# Reshaping a nanobody against a Flavobacterium OmpA family protein

The target is an OmpA family protein from Flavobacterium soyae, and the sequence may cover just one domain. The site of interest combines helices, a beta strand near the C-terminus and nearby loop residues.

Target sequence: MTDIIKYLKNVKNTSVLVAGHSDNVGNRDLNIALAQKRADFSKNYLIKNGIEASRIVTESKGPDEPIGDNMTSEGKASNRRTVITIK

Starting nanobody (VHH): QVQLQESGGGLVQAGGSLRLSCAASGRTSSIAGVAWFRQTPGKEREFVAAIHWDLGIELYADSVKGRLTISRGNAKNTVSLQMNVLKPDDTAVYYCAAGPGADLFTFRYWGQGTQVTVSS

Here is the predicted structure of the unmutated complex.
Amino acid sequence: MTDIIKYLKNVKNTSVLVAGHSDNVGNRDLNIALAQKRADFSKNYLIKNGIEASRIVTESKGPDEPIGDNMTSEGKASNRRTVITIK
Amino acid sequence: QVQLQESGGGLVQAGGSLRLSCAASGRTSSIAGVAWFRQTPGKEREFVAAIHWDLGIELYADSVKGRLTISRGNAKNTVSLQMNVLKPDDTAVYYCAAGPGADLFTFRYWGQGTQVTVSS
């Protein structure tokens, strides 16, 4: 079975971009900070699993890039996410 | 034991869209996420996208960035892969895979695959 950590180790010269996202509930500045903490949590998880910190870049998108309808509970849940892109 | 079944594959012209689904059954409480892989004959299986619903993590390979979206489906234990602006290079058998909740990156269960063919 191939796993994602093994995949990331096999493509060693790539960057791993970690973007945190939130729903639109509450204060915008707080949501930007919470989204950053979400991204940082995922970065730390990757480091714990052997991915070099120098390969990992985090950012916060706050509530600005929704993929779900913020008027519904299901949509808000979909927007509270971490998006990891391998470059 | 978990059973995975892909659906939604087919033939589509370049630039078109498809929506793949992965339905899980059995002991689904033992899984916390689903990944999609794809494979063309003669090549290694390639990671496409993954979602971990307890941690709220989505991962995408660079080759599909901006064109594919992974999400939890409305039905219980269903994950969808929305595929837009499809290219002939996206032609492959697409497999969903699932792993235990404590191990985001180990995939123990695999589906049978669904063929996606993108004509030029």
């Amino acid at each position: 079975m191939t796993d994602i950590i093994k995949y990331l180790k096999n493509v060693k010269n790539t960057s791993v971009l970690v973007a945190g996202h939130s729903d639109n509930v509450g204060n915008r500045d707080l949501n930007i900070a919470l989204a950053q903490k979400r991204a940082d949590f995922s970065k730390n998880y990757l480091i714990k699993n052997g991915i070099e910190a120098s390969r990992i870049v985090t950012e916060s998108k706050g509530p600005d890039e929704p993929i779900g309808d913020n008027m519904t509970s299901e949509g808000k849940a979909s927007n509270r996410r971490t998006v990891i892109t391998i470059k | 034991q978990v059973q995975l079944q892909e659906s939604g594959g087919g033939l589509v012209q370049a630039g078109g869209s498809l929506r793949l689904s992965c339905a899980a059954s059995g002991r689904t409480s033992s899984i916390a996420g689903v990944a999609w892989f794809r494979q063309t004959p003669g090549k290694e299986r390639e990671f496409v996208a993954a979602i971990h619903w307890d941690l709220g993590i989505e991962l995408y390979a660079d080759s599909v960035k901006g064109r594919l979206t992974i999400s939890r489906g409305n039905a219980k234990n269903t994950v969808s892969l929305q595929m837009n602006v499809l290219k002939p290079d996206d032609t492959a058998v697409y497999y969903c895979a699932a792993g235990p909740g404590a191990d985001l990156f180990t995939f123990r269960y695999w589906g049978q695959g669904t063929q996606v063919t993108v004509s030029s």

Residues are numbered sequentially along each chain, not by an antibody scheme. All structures here are modelled, and every effect on binding is predicted from them, not measured. Each candidate is made from and compared with the parent, the best design so far.

## F105I/Y109F

Q: What happens when CDR3 loses an aromatic ring at 105 and a hydroxyl at 109?

A: Computed binding goes down. Neither this candidate nor the starting nanobody can be placed reliably on the target, so contacts offer no explanation.

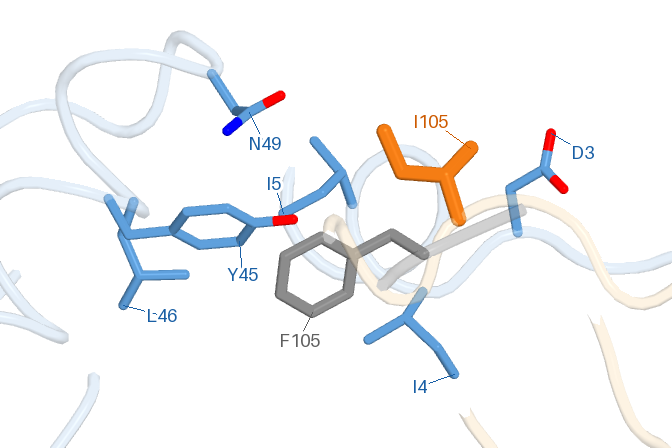
F105I near target I4, Y45 and L46, with the old side chain gray, the new one orange and target residues blue. These views use one predicted model apiece and draw its polar contacts as dashes; the text follows the consensus of the predictions, so the two can differ.

## G56D/R108M

Q: What if CDR2 gains a negative charge and CDR3 loses a positive one?

A: Computed binding is about the same, and the parent stays. A defined pose does appear, with binder D56 forming a salt bridge to target R38 and a backbone hydrogen bond to target T82. Binder M108 finds no lasting partner. Plausible contacts alone need not improve a design.

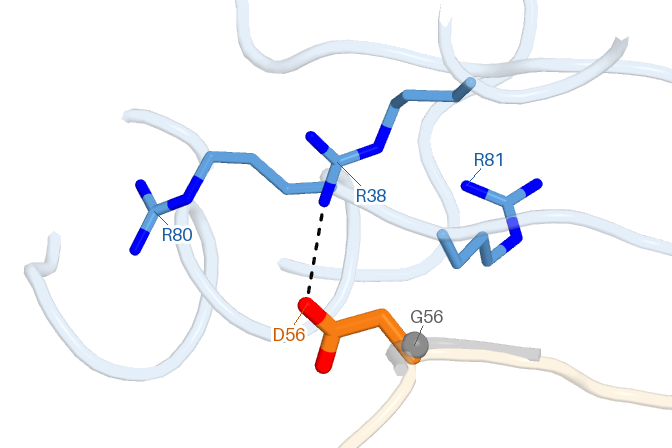
G56D beside target R38, R80 and R81.

## F105L/T106D

Q: How does CDR3 fare with leucine for phenylalanine and an acid next door?

A: The candidate is predicted to bind more weakly. Its placement is as uncertain as the parent's, leaving the cause open.

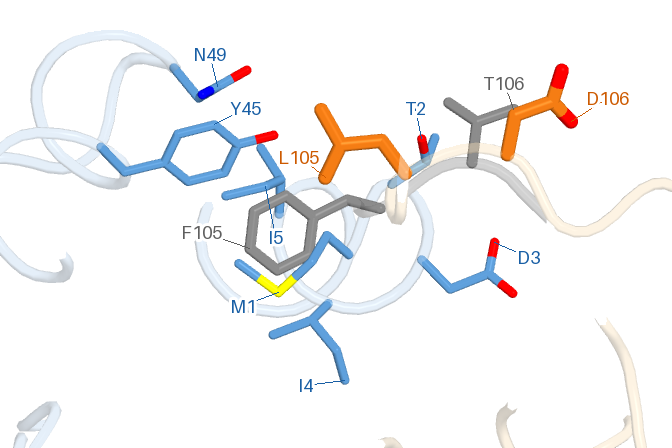
F105L/T106D near target M1, D3, I4 and Y45.

## F105L/R108K

Q: And if that leucine comes with a CDR3 substitution that preserves positive charge?

A: This pair is inferior by the score. Lysine offers fewer hydrogen bonds than arginine, but there is no dependable pose to show whether that matters.

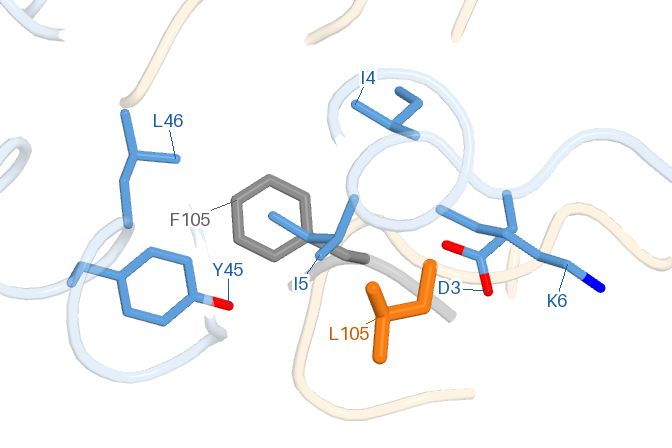
F105L with target I4, I5, Y45 and L46.

## L59R/L104G

Q: What follows from replacing two leucines, with arginine in CDR2 and glycine in CDR3?

A: The nanobody is less likely to bind, by the model. Both substitutions remove hydrophobic surface, though the unsettled pose ties the loss to no particular contact.

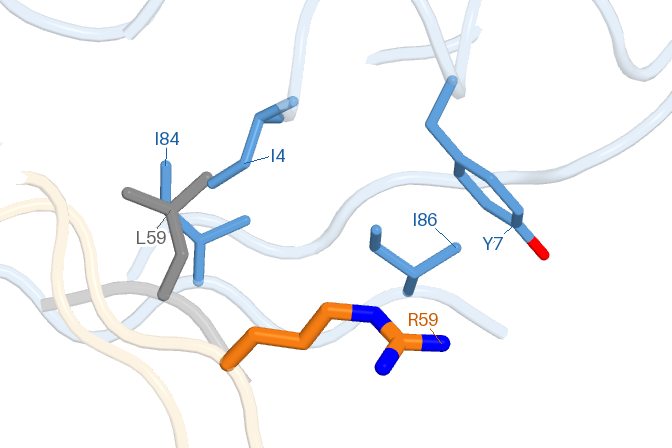
L59R among target I4, Y7, I84 and I86.

## F105L/F107L

Q: What if both CDR3 phenylalanines become leucine?

A: Computed binding falls. The loop stays hydrophobic with smaller side chains, but again no trustworthy pose explains the result.

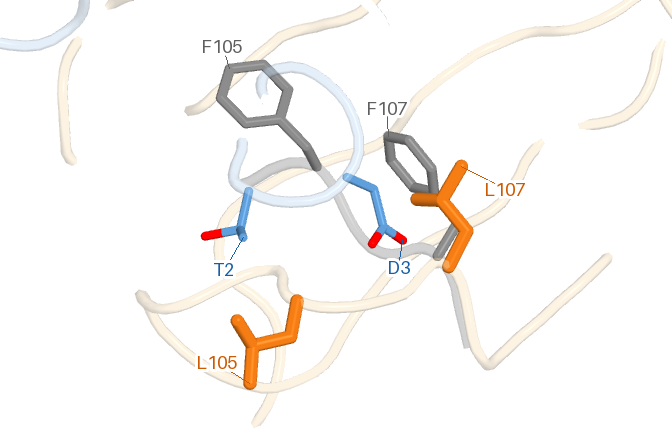
F105L/F107L near target T2 and D3, with the old binder laid onto the new pose.

## A32S/E58I

Q: What comes of adding a hydroxyl in CDR1 and exchanging a CDR2 acid for isoleucine?

A: The candidate is predicted to bind more tightly and becomes the parent. It has a defined pose, in which binder I58 rests against target R81 and V83 and makes backbone hydrogen bonds with target T82 and I84, as paired beta strands do.

Isoleucine favors strand geometry and can cover both valine and the hydrocarbon stem of arginine. Binder S32 has no steady contact, so E58I is the likelier contributor, although neither substitution is tested alone.

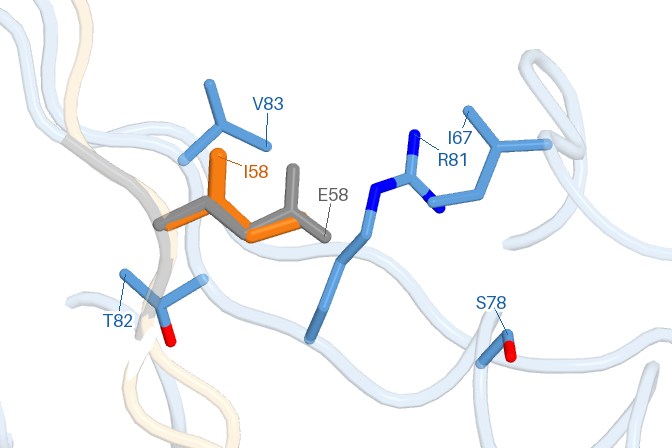
E58I beside target R81, T82 and V83.

## F105L/T106D with A32S/E58I

Q: How does this CDR3 pair behave in the new parent?

A: It is inferior by the score, and the pose becomes uncertain. The parent's F105 lies against target I4, I5, Y45 and L46, while its T106 grazes target M1. Leucine may cover that hydrophobic patch less well in this arrangement, or aspartate may be unwelcome nearby.

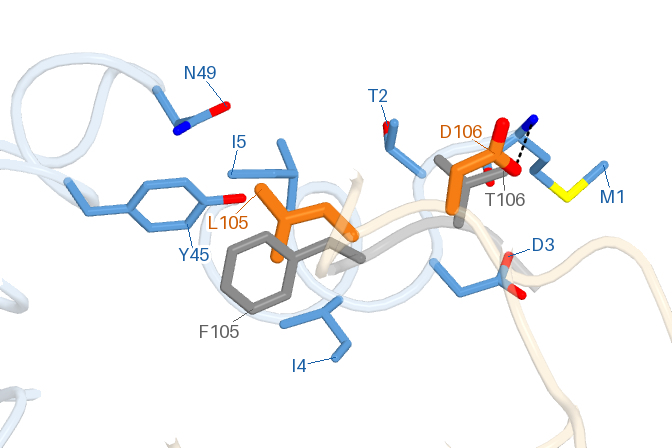
F105L/T106D alongside target M1, D3, I4, I5 and Y45.

## I57L/L59Y

Q: What if the CDR2 residues flanking I58 become leucine and tyrosine?

A: Computed binding drops steeply, and no reliable pose remains. In the parent, I57 contacts target I84, and L59 contacts target I4 and I84. Altered branching at 57 or a bulky, polar-tipped ring at 59 could spoil that fit.

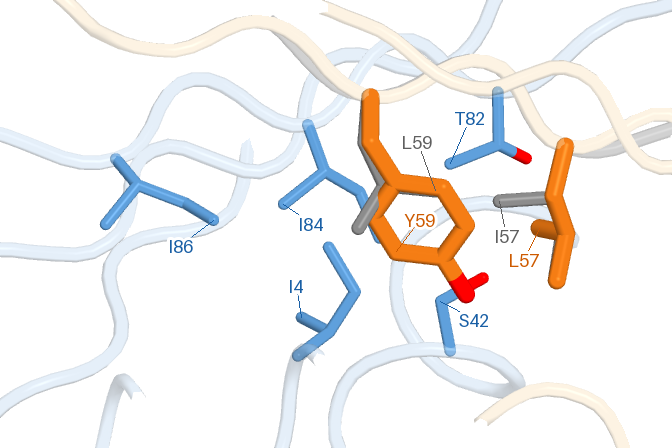
I57L/L59Y near target I4, S42, I84 and I86.

## I57L/F105H

Q: How does leucine at 57 do when paired with histidine in CDR3?

A: By the model, this candidate is far less likely to bind. Its placement is unresolved, whereas the parent sets I57 on target I84 and F105 on the hydrophobic helical patch. Polar histidine may suit that patch poorly, but I57L, shared with the previous candidate, is also suspect.

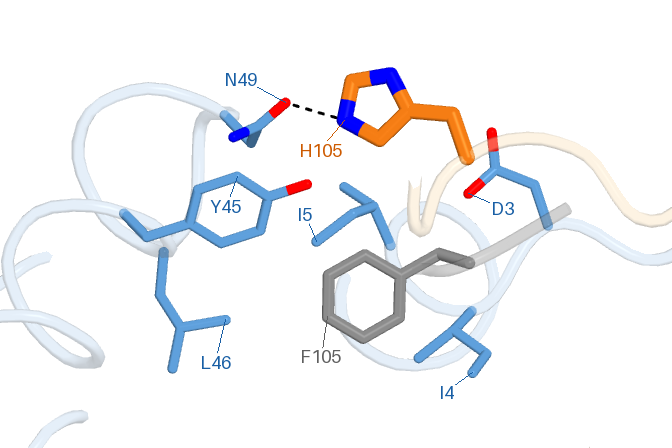
F105H with target I4, I5, Y45 and L46.

## H52N/D54E

Q: What do two polar exchanges in CDR2 do, one removing a ring and one lengthening an acid?

A: Computed binding goes up, and both are carried forward with A32S/E58I. Neither position holds a steady target contact before or after, and binder F107 loses its contact with target M1. The contacts do not explain this gain.

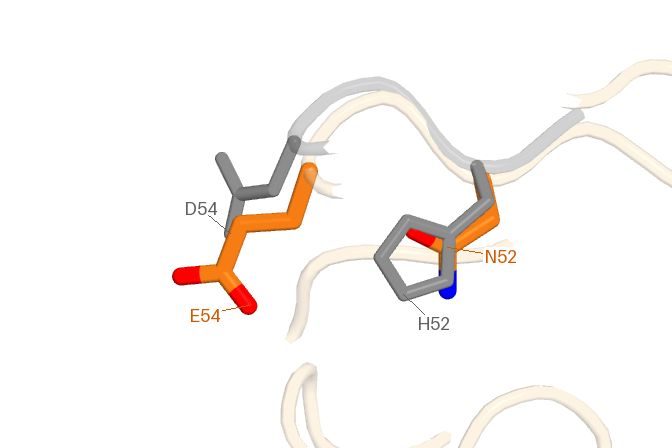
H52N/D54E, with no target residue close enough to be drawn.

## F105Y/F107L

Q: What if one CDR3 phenylalanine gains a hydroxyl and the other becomes leucine?

A: The nanobody is predicted to bind more weakly. Binder F105 covers target I4, I5 and Y45, but Y105 only brushes target T2 and D3. Binder residue 107 moves from target I4 to D3. Lost hydrophobic packing probably outweighs a new contact between binder D62 and target K87.

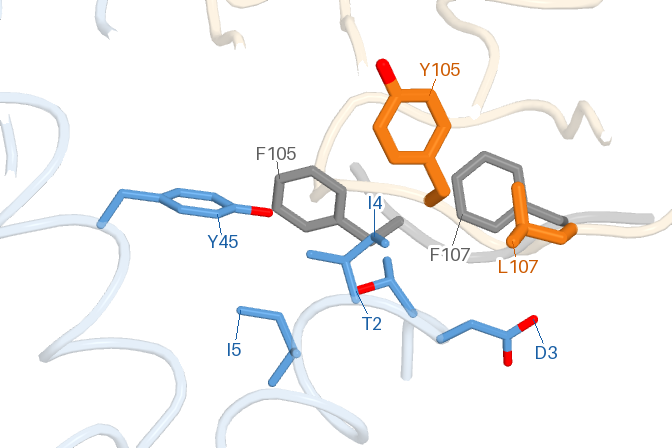
F105Y/F107L near target T2, D3, I4, I5 and Y45.

## S30G/T106D

Q: How does glycine in CDR1 combine with aspartate in CDR3?

A: The combination is inferior by the score. Binder position 30 has no steady partner either way, and position 106 gives up its faint touch on target M1. So small a contact change explains little.

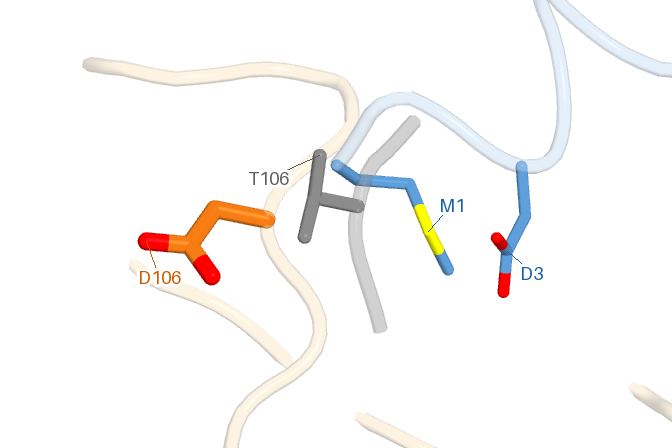
T106D beside target M1 and D3.

## A102S/T106D

Q: And if that aspartate comes with a serine in CDR3?

A: Computed binding declines. Binder position 102 makes no steady contact, D106 skims target M1 and T2, and binder F105 loses target I5. Every candidate carrying T106D has fallen behind its parent, perhaps through repulsion from target D3, though the substitution is never isolated.

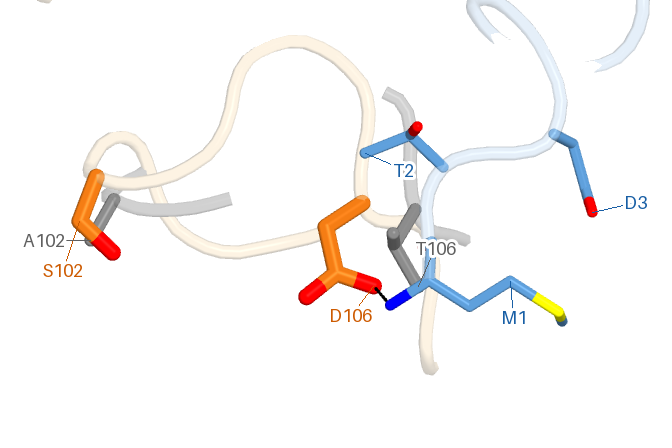
A102S/T106D near target M1, T2 and D3.

## L104F/F105I

Q: What happens when the aromatic ring moves one position earlier in CDR3?

A: This candidate is predicted to bind much more weakly. The parent's L104 lies on target Y45, and its F105 spans target I4, I5 and Y45. Both replacements reach only target I4, suggesting that a similarly hydrophobic pair can have a shape that covers much less of the patch.

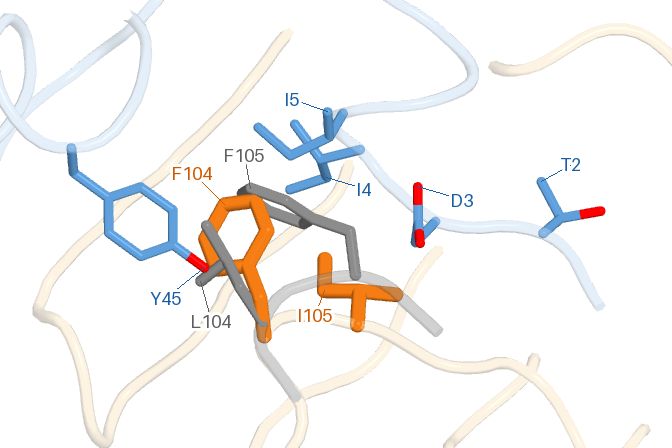
L104F/F105I with target I4, I5 and Y45.

## L104E/F107W

Q: What about an acid at 104 and a larger ring at 107 in CDR3?

A: The result is less likely to bind, by the model. The pose shifts: binder residue 104 leaves target Y45 and just grazes T2, while residue 107 trades target I4 for D3. Binder F105 also loses target I5.

Binder L55 and I57 gain target M1, and binder D62 gains target K87, but these additions apparently cannot repay the lost hydrophobic packing.

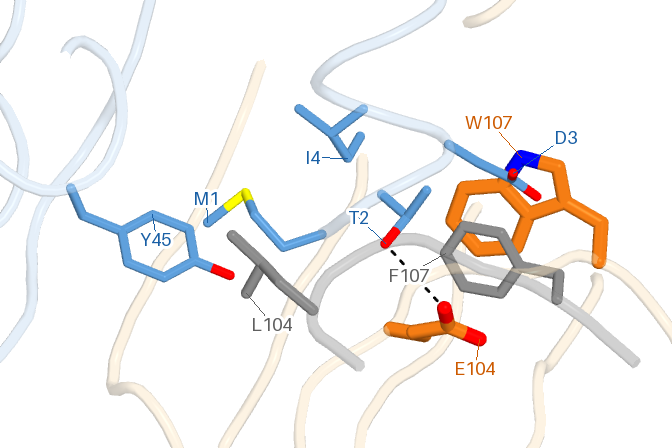
L104E/F107W near target T2, D3, I4 and Y45.

## I57M/F105V/F107A

Q: What if CDR2 takes a methionine while both CDR3 phenylalanines shrink?

A: Computed binding rises sharply, making this the new parent. Where binder I57 touched target I84, M57 reaches target I4, S42 and Y45 in a shifted pose. Binder V105 now contacts target T2 instead of I4, I5 and Y45, and A107 gives up target I4 without finding a steady partner.

Elsewhere, binder A35 gains target D3, binder I58 picks up packing against target R81, and binder L59 gains target Y7. Framework F47 loses target I4.

Flexible, unbranched methionine seems to take over part of the patch that F105 covered, and the smaller CDR3 residues may make room for the shift. That could explain why losing F105 is tolerated here, but the credit belongs to the three substitutions together.

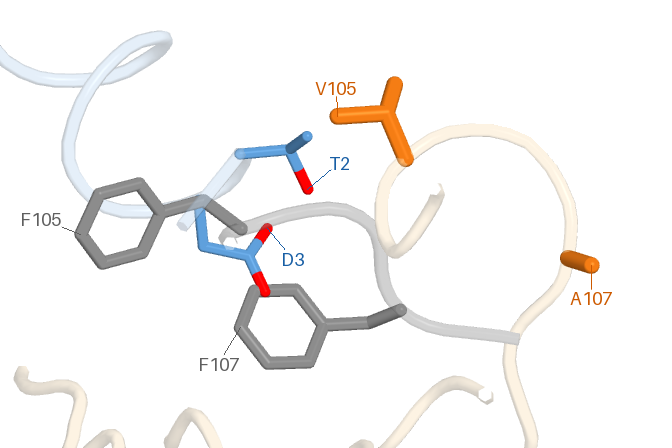
F105V/F107A near target T2 and D3, with the old binder laid onto the new pose.

## L55A/G56M/L59A

Q: How does CDR2 respond when two leucines become alanine and its glycine becomes methionine?

A: The candidate is far inferior by the score. Binder residue 55 loses target Y45. Binder L59 touches target I4, Y7, L8 and I84, whereas A59 keeps only I4 and I84. Binder residue 56 retains its backbone hydrogen bond to target T82.

As the pose shifts, binder M57 exchanges target I4 and Y45 for M1, and binder Y60 loses target T85. Target I86 gains packing from binder F47 and a backbone hydrogen bond from binder Y60. Strand pairing thus survives, which suggests that it cannot replace side-chain packing against the helices.

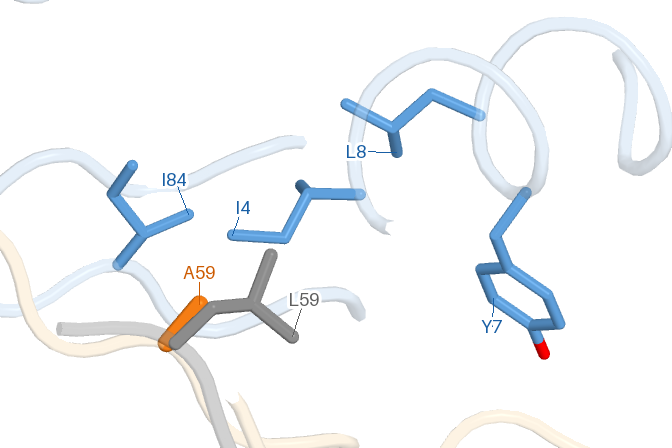
L59A among target I4, Y7, L8 and I84.

## N52I/M57F

Q: What do isoleucine at 52 and phenylalanine at 57 do in CDR2?

A: The nanobody is predicted to bind far more weakly and can no longer be placed with confidence. A rigid ring may not fit where binder M57 meets target I4, S42 and Y45. Binder N52 has no steady target contact, but replacing it could disturb the loop's shape.

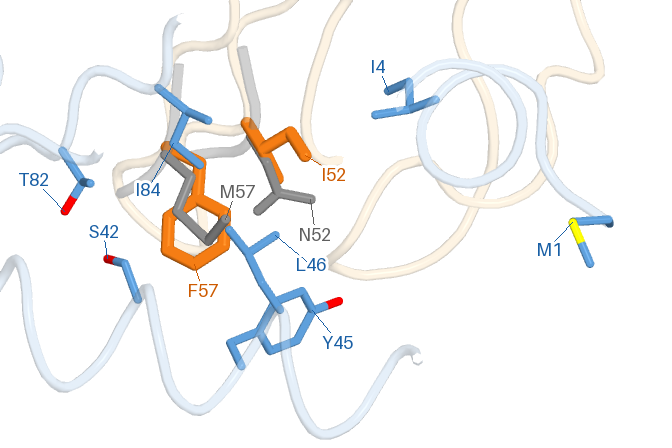
N52I/M57F near target I4, S42, Y45 and I84.

## A32S/H52N/D54E/I57M/E58I/F105V/F107A

The best design overall is the I57M/F105V/F107A candidate, which inherits A32S/E58I and H52N/D54E. It is predicted to bind far more tightly than the start, with a confidently modelled interface.

Final sequence: QVQLQESGGGLVQAGGSLRLSCAASGRTSSISGVAWFRQTPGKEREFVAAINWELGMILYADSVKGRLTISRGNAKNTVSLQMNVLKPDDTAVYYCAAGPGADLVTARYWGQGTQVTVSS

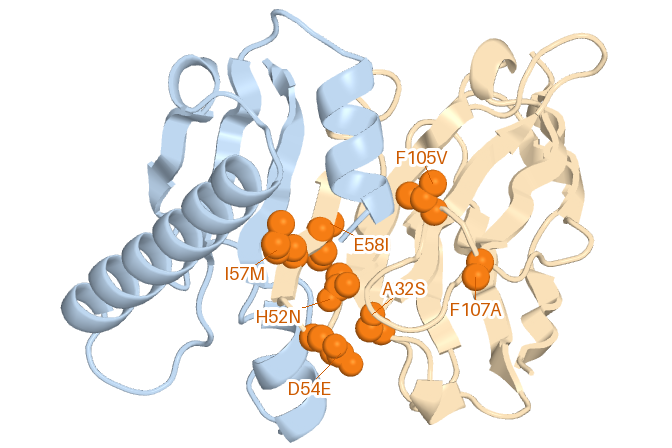
The whole final complex, with the target pale blue, the binder pale orange and side chains that differ from the start as orange spheres.

## What this target wants from a binder

The predictions favor an interface carried by CDR2 and the adjoining framework. The backbones of binder G56, I58 and Y60 pair with the target strand at T82 and I84. A hydrophobic, strand-forming residue at 58 suits target R81 and V83, while aromatic binder Y60 covers target V83 and T85.

Against the helices, they favor sizeable aliphatic side chains: leucine at 55 for target Y45, flexible methionine at 57 for target I4, S42 and Y45, and leucine at 59 for target I4, Y7 and L8. Binder F47 and A61 also rest on target Y7.

Polar contacts complete the modelled interface, with hydrogen bonds from binder D62 to target Y7 and from binder K65 to the backbone of target I86, and a salt bridge from binder R108 to target D3.

Small residues at binder 105 and 107 are favored in company with M57; with isoleucine or leucine at 57, every candidate replacing F105 fares worse. The predictions also argue against leucine or phenylalanine at 57, alanine, arginine or tyrosine at 59, replacing L104, and aspartate at 106. Each of these is seen only alongside other substitutions, so they are cautions about combinations, not verdicts on single residues.